# Mutating a minibinder against a head decoration protein

The target is the head decoration protein from Myxococcaceae.

Target sequence: MSAPHISQIGAFVAARLGTPPAATPAGTRQGTGYDRLVLGESCVLVAATGAVTGGPTAQGYEVKLQHSSDNGADDAWTDFVPAGPGSASVQLTAANAFAEKDVDLGAAKQFIRVAESTTLTGGTSPSLHACAFVVFGGAMTLPV

Starting binder sequence: MSYEERRQAFLENVEEEHELLAQDIYEEGDEDEGSEELYKVVVGIMAAVIQRWAEREGDKFENQ

Backbone model:
């Protein structure tokens, strides 16, 4: 028989948009800053690609978390480096793909945002459809 | 709150957050065909990610 599955987990999952689906040219986009002290101590960063247009010979889509202590007001956004091994980033090189990464936010400043970078080699006015989102939460160890 | 009430609250939170994010992506996404197709794929990815979290939490309790 399964033990209790959750305690307060019903109140702790928060899904948030990073960058919306769009035909992105080579360049960068940044998403809305989120207060992770309210949303959770961990997240899953998810990136997805769709169709490629304009005939490039190669494409890349990197999505990462940036952080700031004041949502970028005076403390400029910088790339977040988690305390553990690995990075707070996801990278795709194929169209019509997705990837995800679990990220520990414990060492992050209060505000988190998604920052994306699209690279495209060759083609005529090339673009890559791309989207990213974040699911905030924490591991809940205590039942309510 | 009983175990069943907490489990139901968790499932409802998961469903609500999926619906709210799907609506945000729909509203913020571009309307061209490629963006619409990516939206549909992303809604499925969100469901899978959230389902994996629910299963992970269930595994945690089953091992107790």
């Amino acid at each position: 028989m399964s033990a209790p599955h959750i305690s307060q987990i019903g109140a702790f999952v928060a899904a948030r948009l990073g960058t919306p689906p769009a035909a992105t040219p080579a360049g960068t986009r940044q998403g809305t800053g989120y207060d992770r002290l309210v949303l959770g101590e961990s997240c899953v960063l998810v990136a997805a690609t769709g169709a490629v247009t304009g005939g490039p010979t190669a494409q890349g889509y990197e999505v990462k978390l940036q952080h700031s202590s004041d949502n970028g007001a005076d403390d400029a956004w910088t790339d977040f480096v988690p305390a553990g091994p690995g990075s707070a980033s996801v990278q795709l090189t194929a169209a019509n793909a997705f990837a995800e990464k679990d990220v520990d936010l414990g060492a992050a400043k209060q505000f988190i945002r998604v920052a994306e970078s699209t690279t495209l080699t060759g083609g005529t006015s090339p673009s890559l459809h791309a989207c990213a989102f974040v699911v905030f939460g924490g591991a809940m160890t205590l039942p309510v | 709150m009983s175990y069943e009430e907490r489990r139901q609250a968790f499932l409802e939170n998961v469903e609500e957050e999926h619906e709210l994010l799907a609506q945000d992506i729909y509203e913020e996404g571009d309307e061209d065909e490629g963006s619409e197709e990516l939206y549909k794929v992303v809604v499925g990815i969100m469901a899978a990610v959230i389902q994996r979290w629910a299963e992970r939490e269930g595994d945690k309790f089953e091992n107790q």

Every structure and outcome here is computed, and none comes from a measurement.

## 1. p.Leu38Val

Problem: How does p.Leu38Val, in binder helix 2, compare with the starting design?

Solution: It scores about the same, so the start remains the working design. Valine keeps target Pro21 and His129 but no longer reaches Ala48, Thr49, Ala130 or Cys131. A smaller hydrophobic side chain apparently suffices.

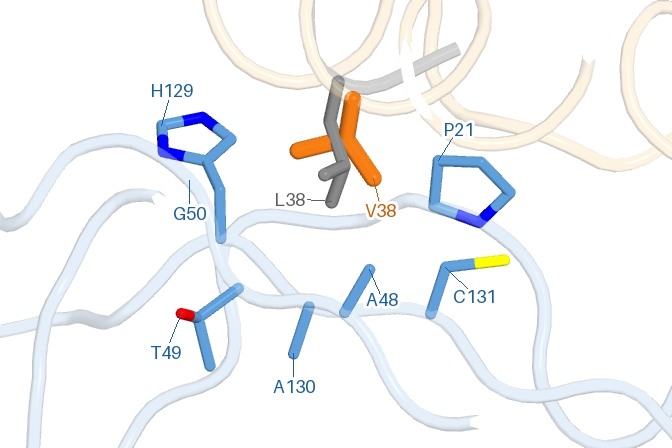
The p.Leu38Val site, with the old side chain gray, the new one orange, and target residues including Pro21 and His129 blue. Here and below, any dashes link polar atoms that lie close in one sampled model; the description keeps to bonds found in a majority of the models.

## 2. p.Ser35Gln + p.Phe61Leu

Problem: What does p.Ser35Gln + p.Phe61Leu do at opposite ends of helix 2?

Solution: The candidate scores far below the working design and is dropped. Binder residue 35 loses its contact with target Pro21 and its backbone hydrogen bond to His129, while binder Leu61 only grazes target Met140. Binder Asp32 also loses its bond to target His129. Disruption there may explain the result, but neither mutation is tested alone.

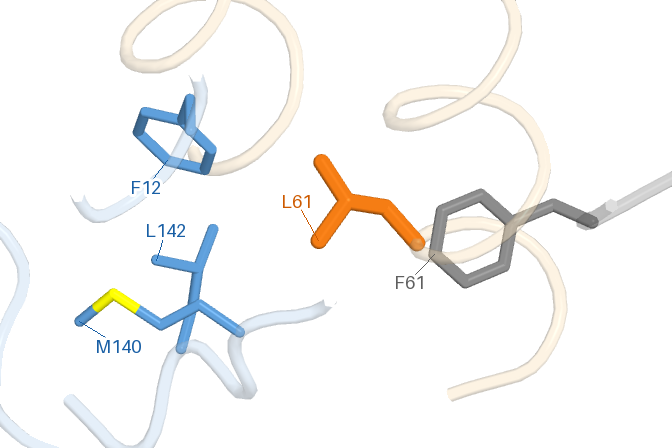
The p.Phe61Leu site near target Phe12, Met140 and Leu142, with the old binder laid onto the new pose.

## 3. p.Phe61Tyr

Problem: Does adding a hydroxyl through p.Phe61Tyr matter?

Solution: Predicted binding is essentially unchanged, and binder Phe61 stays. Neither ring holds a lasting contact with the target, which probably explains the tie.

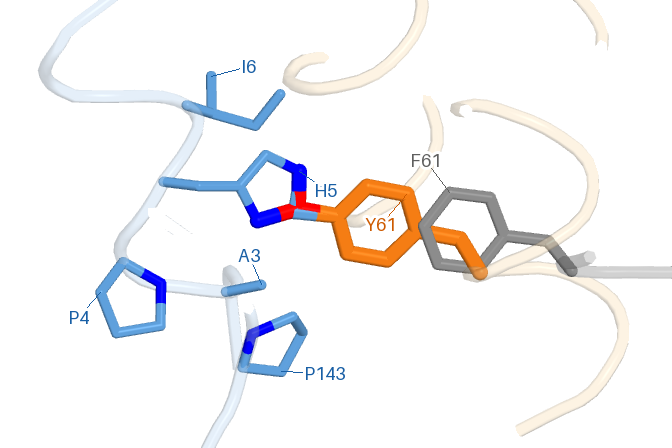
The p.Phe61Tyr site with target Pro4, His5, Ile6 and Pro143.

## 4. p.Leu21Tyr

Problem: How does p.Leu21Tyr fare in helix 1?

Solution: It gives a poorer predicted binder and is set aside. Both side chains lie against target Ala15, Arg16, Leu17 and Phe133, so the contacts do not explain the loss. The larger, more polar ring may fit less comfortably.

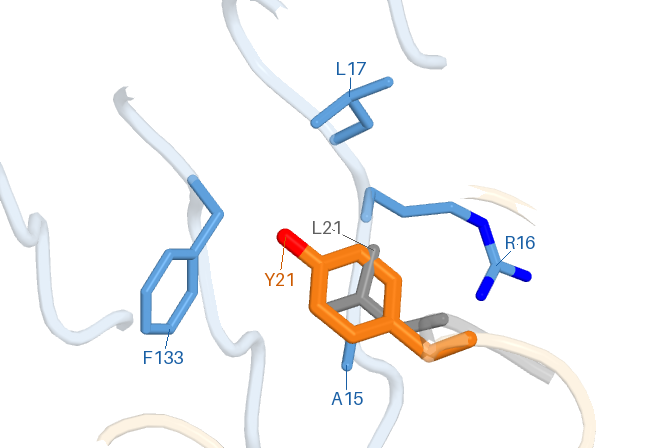
The p.Leu21Tyr site with target Ala15, Arg16, Leu17 and Phe133.

## 5. p.Gly34Ser + p.Leu38Gln

Problem: What follows from p.Gly34Ser + p.Leu38Gln, early in helix 2?

Solution: The pair is predicted to destabilize the complex greatly and is dropped. Of leucine's broad target patch, binder Gln38 retains only His129, and binder Ser34 finds no partner. Since valine is tolerated at 38, polarity may matter more than lost reach, although replacing the glycine could also contribute.

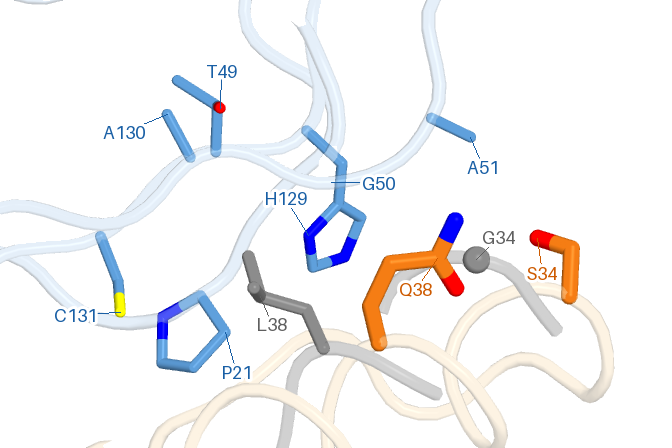
The p.Gly34Ser + p.Leu38Gln sites with target Pro21, Thr49, His129 and Cys131.

## 6. p.Asp32Ala + p.Ile45Glu

Problem: What is the effect of p.Asp32Ala + p.Ile45Glu, in the binder's loop and helix 2?

Solution: The candidate scores below the working design, which stays. Alanine cannot make aspartate's hydrogen bond to target His129, while glutamate keeps target Phe98 but loses Phe133. Either the missing bond or a charge beside aromatic rings could be responsible.

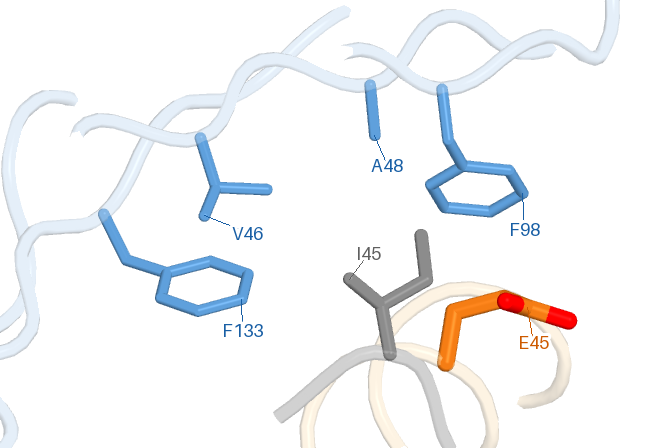
The p.Ile45Glu site with target Val46, Ala48, Phe98 and Phe133.

## 7. p.Phe10Met

Problem: What happens when p.Phe10Met puts a flexible side chain in helix 1?

Solution: The result is a better predicted binder and becomes the working design. Phenylalanine's contacts with target Ile9 and Val13 vanish, and methionine makes no persistent replacement. However, the binder shifts: its Ile50 meets target Ala15, and its Trp53 gains target Asp102 and a hydrogen bond to the Val135 backbone. Some other contacts are lost, but the new seating may explain the gain.

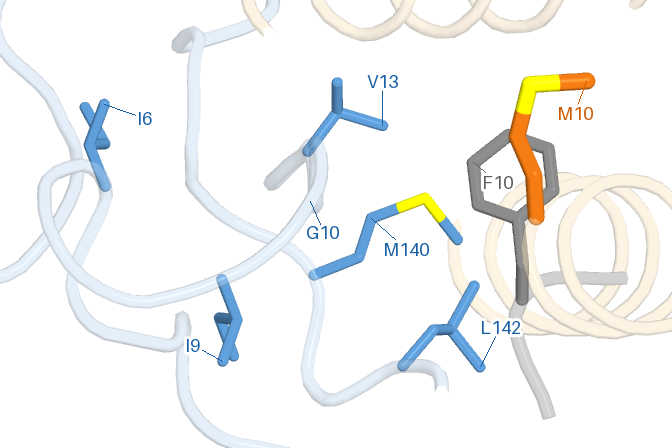
The p.Phe10Met site with target Ile6, Ile9 and Val13.

## 8. p.Asn13Trp

Problem: How does p.Asn13Trp, in helix 1, compare with the working design?

Solution: It scores below it and is not kept. Asparagine hydrogen-bonds to the backbone of target Val13. Tryptophan bonds to the Gly10 backbone instead, and binder Glu17 loses contact with target Val13 and Ala14, suggesting that the bulk disturbs a neighbour.

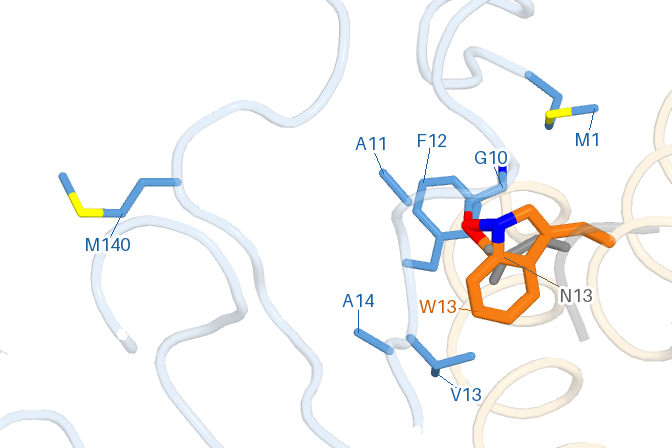
The p.Asn13Trp site with target Gly10, Ala11, Phe12 and Val13.

## 9. p.Asn13Phe

Problem: What does p.Asn13Phe do at the same position?

Solution: It is predicted to destabilize the complex, so binder Asn13 stays. The ring touches target Gly10 and Val13 without a hydrogen bond, and binder Glu17 loses the same contacts. Both aromatic variants suggest that a small polar residue better suits this stretch of target backbone.

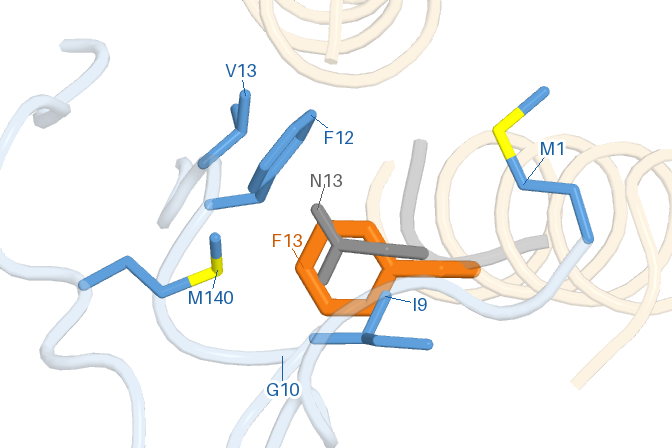
The p.Asn13Phe site with target Gly10, Phe12 and Val13.

## 10. p.Glu17Val

Problem: How does removing a helix 1 charge through p.Glu17Val turn out?

Solution: The candidate scores about level and is not adopted. Valine rests against target Ala14 and Ala15, giving up the salt bridge to Arg16 and the hydrogen bond to the Ala15 backbone. Those polar links appear dispensable.

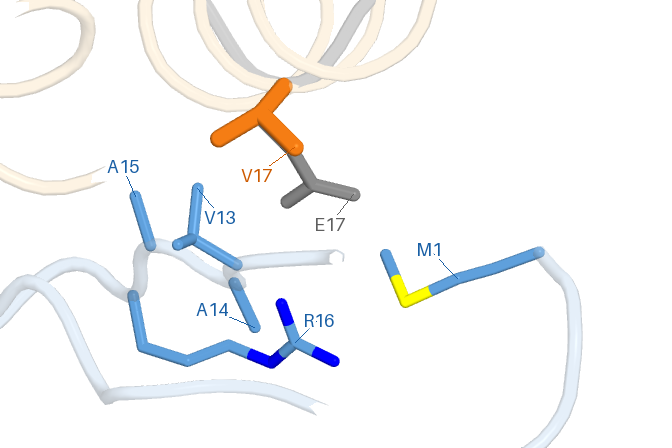
The p.Glu17Val site with target Ala14, Ala15 and Arg16.

## 11. p.Gly58Phe

Problem: What comes of p.Gly58Phe, late in helix 2?

Solution: It scores far above the working design and replaces it. Glycine has no lasting target contact, whereas the new ring meets target Phe12. Covering this aromatic loop residue plausibly drives the gain, and replacing glycine may also steady the helix.

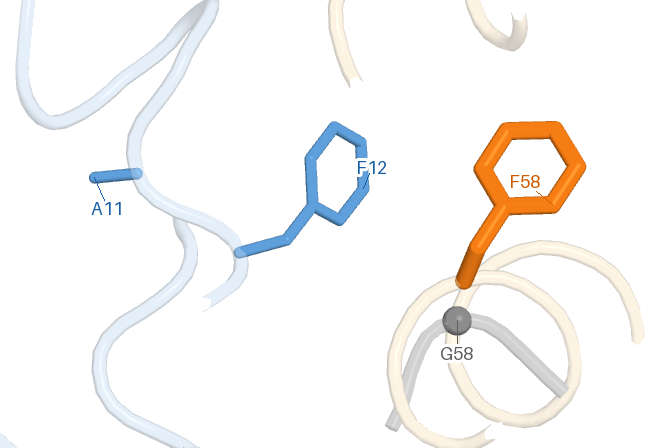
The p.Gly58Phe site with target Ala11 and Phe12.

## 12. p.Glu16Trp

Problem: What does a large ring do in helix 1, through p.Glu16Trp?

Solution: Predicted binding hardly moves, and binder Glu16 stays. Glutamate only brushes target Ile6, and tryptophan finds no regular partner, so its extra surface seems to go unused.

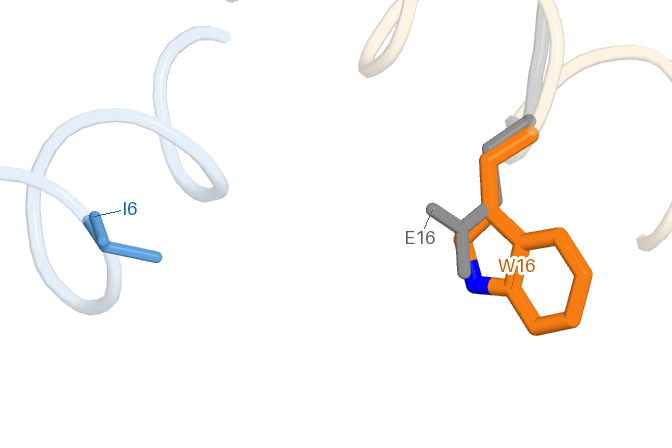
The p.Glu16Trp site with target Ile6.

## 13. p.Glu17Leu + p.Gly34Tyr

Problem: How does p.Glu17Leu + p.Gly34Tyr fare, with a mutation in each helix?

Solution: This is a far poorer predicted binder and is discarded. Binder Leu17 touches target Ile9 and Val13, abandoning Ala14, Ala15 and Arg16, and binder Asn13 loses its bond to the target Phe12 backbone. Binder Tyr34 makes no lasting contact. Both candidates replacing binder Gly34 fare badly, though neither isolates that change.

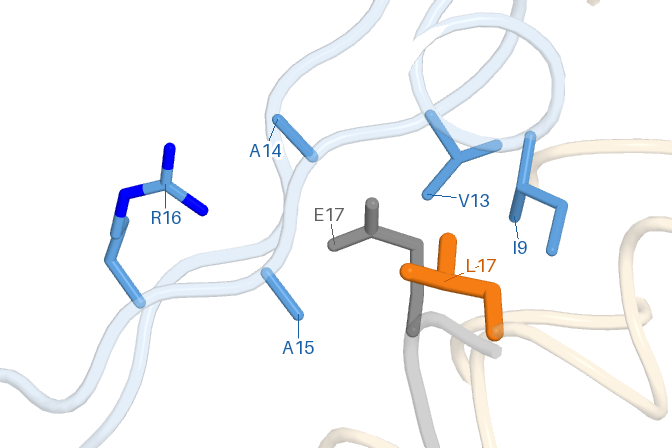
The p.Glu17Leu site with target Ile9, Val13 and Arg16.

## 14. p.Asp30Leu + p.Glu57Ser

Problem: What results when p.Asp30Leu + p.Glu57Ser removes charges from the loop and helix 2?

Solution: The candidate roughly ties and is not kept. Binder Leu30 touches target Pro21 but loses the backbone hydrogen bond to it. Binder Ser57 trades target Gly137 and Gly138 for Phe12, bonding to its backbone. These exchanges may offset each other.

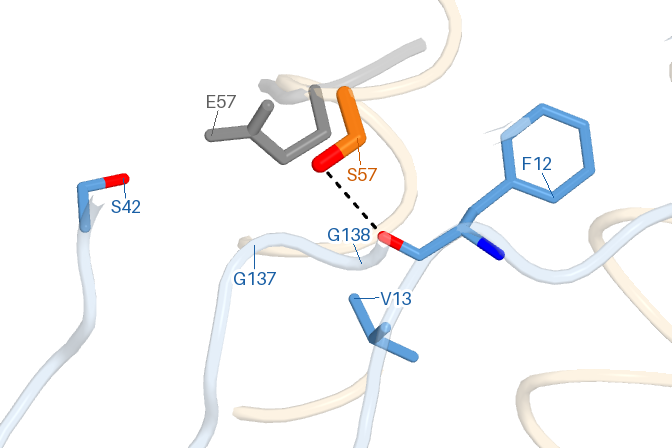
The p.Glu57Ser site with target Phe12, Gly137 and Gly138.

## 15. p.Ile25Ala + p.Gly29Met

Problem: What happens when p.Ile25Ala + p.Gly29Met moves bulk from helix 1 to the loop?

Solution: The pair is predicted to stabilize the complex and is carried forward. Alanine largely withdraws from target Leu17 and Pro21, while methionine settles against Pro21. Binder Tyr39 also reaches that proline, and binder Asp30 gains a hydrogen bond to the target Ala23 backbone. A closer fit around the proline may help, but neither mutation can be credited alone.

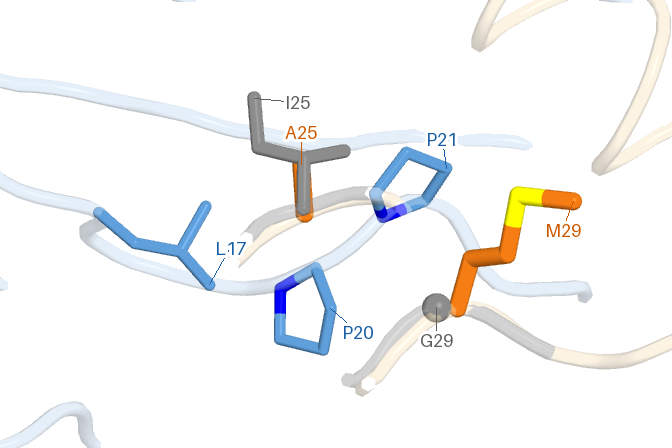
The p.Ile25Ala + p.Gly29Met sites with target Leu17, Pro20 and Pro21.

## 16. p.Glu17Gln + p.Asp32Ser

Problem: How do the neutral polar residues of p.Glu17Gln + p.Asp32Ser perform?

Solution: They score about the same, leaving the working design unchanged. Glutamine keeps the bond to the target Ala15 backbone and replaces the Arg16 salt bridge with a hydrogen bond. Serine still bonds to target His129, so neither charge seems essential.

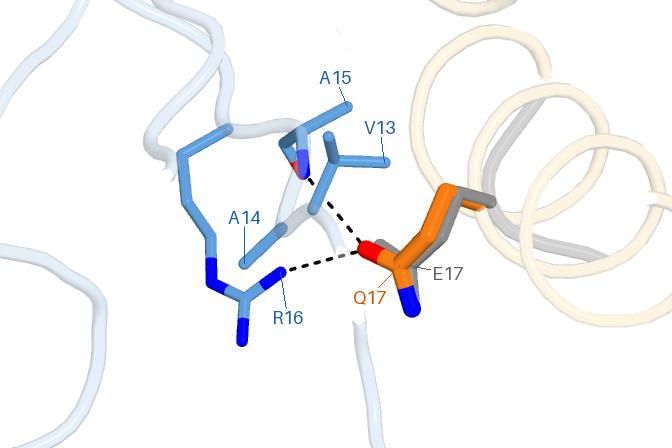
The p.Glu17Gln site with target Ala14, Ala15 and Arg16.

## 17. p.Ser35Asn

Problem: What does p.Ser35Asn do near the start of helix 2?

Solution: It gives a comparable predicted binder and is not adopted. Asparagine exchanges the bond to target His129 for bonds to the Ala22 and Ala23 backbones. Binder Asp30 loses its own hold on that stretch, which may cancel any benefit.

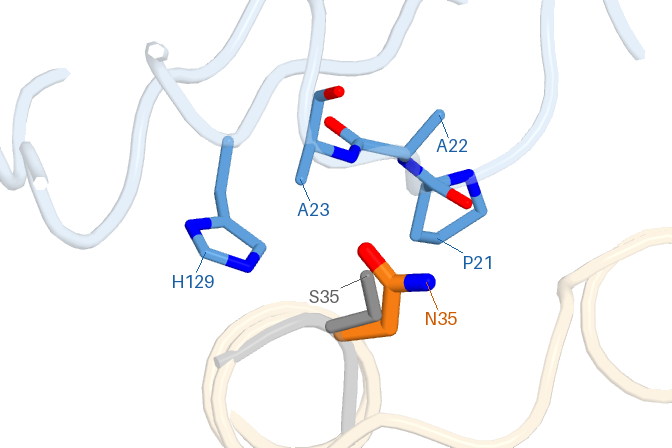
The p.Ser35Asn site with target Pro21, Ala22, Ala23 and His129.

## 18. p.Phe61Asn

Problem: How does p.Phe61Asn, near the binder's C-terminus, compare?

Solution: It scores about level, and phenylalanine stays. In the working design binder Phe61 leans on target Phe12, whereas asparagine only skims Phe12, Met140 and Thr141. That ring contact apparently contributes little.

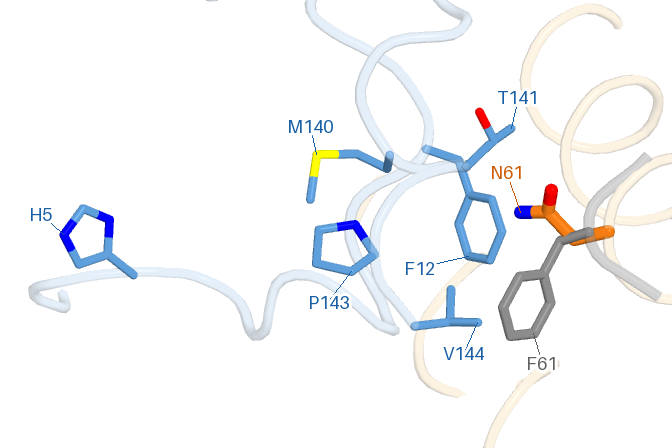
The p.Phe61Asn site with target Phe12, Met140 and Thr141.

## 19. p.Trp53Tyr

Problem: What follows from swapping helix 2 aromatics through p.Trp53Tyr?

Solution: Predicted binding is similar, and binder Trp53 stays. Tyrosine keeps target Cys43, Val44 and Val135, loses Asp102, and adds Val13, Phe136 and Gly137. Its hydrogen bonds to target Ser42 and the Cys43 backbone may help compensate for the smaller ring.

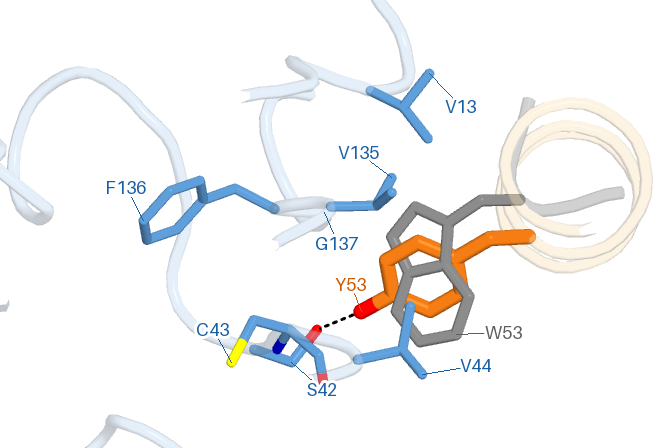
The p.Trp53Tyr site with target Ser42, Cys43, Val44 and Val135.

## What the predictions favor

The best design carries p.Phe10Met + p.Ile25Ala + p.Gly29Met + p.Gly58Phe and is a far better predicted binder than the start, with a confidently modelled interface.

Final binder sequence: MSYEERRQAMLENVEEEHELLAQDAYEEMDEDEGSEELYKVVVGIMAAVIQRWAEREFDKFENQ

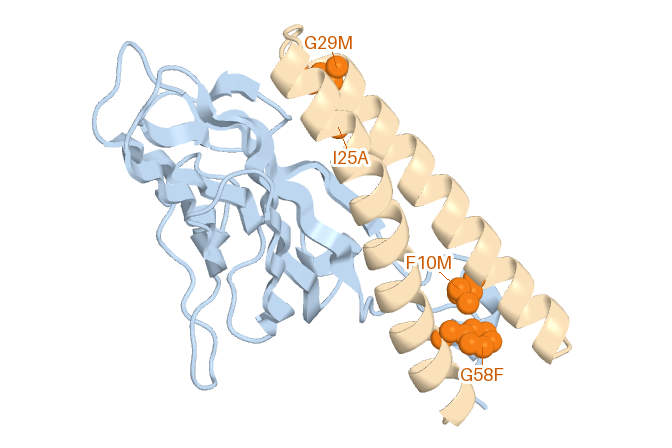
The whole final complex, with the target pale blue, the binder pale orange, and side chains that differ from the start as orange spheres.

The predictions favor a hydrophobic binder face over the target's strands. Binder Leu21, Val42, Ile45, Met46 and Val49 surround target Phe133, although only positions 21 and 45 are varied here. Binder position 38 accepts leucine or valine, and position 53 accepts tryptophan or tyrosine.

At the target's loops, they favor phenylalanine at binder 58 against target Phe12, and binder Ala25 together with Met29 near target Pro21. Methionine is preferred to phenylalanine at binder 10, possibly through the way the binder sits.

Among polar contacts, binder Asn13 suits the target backbone around Val13. Binder Glu17 and Asp32 engage target Arg16 and His129 respectively, but neutral hydrogen-bonding residues do about as well.

The predictions disfavor aromatic rings at binder 13 and tyrosine at 21. With less certainty, because the evidence comes from paired mutations, they also argue against replacing binder Gly34, placing glutamine at 35 or 38, and putting a negative charge at 45.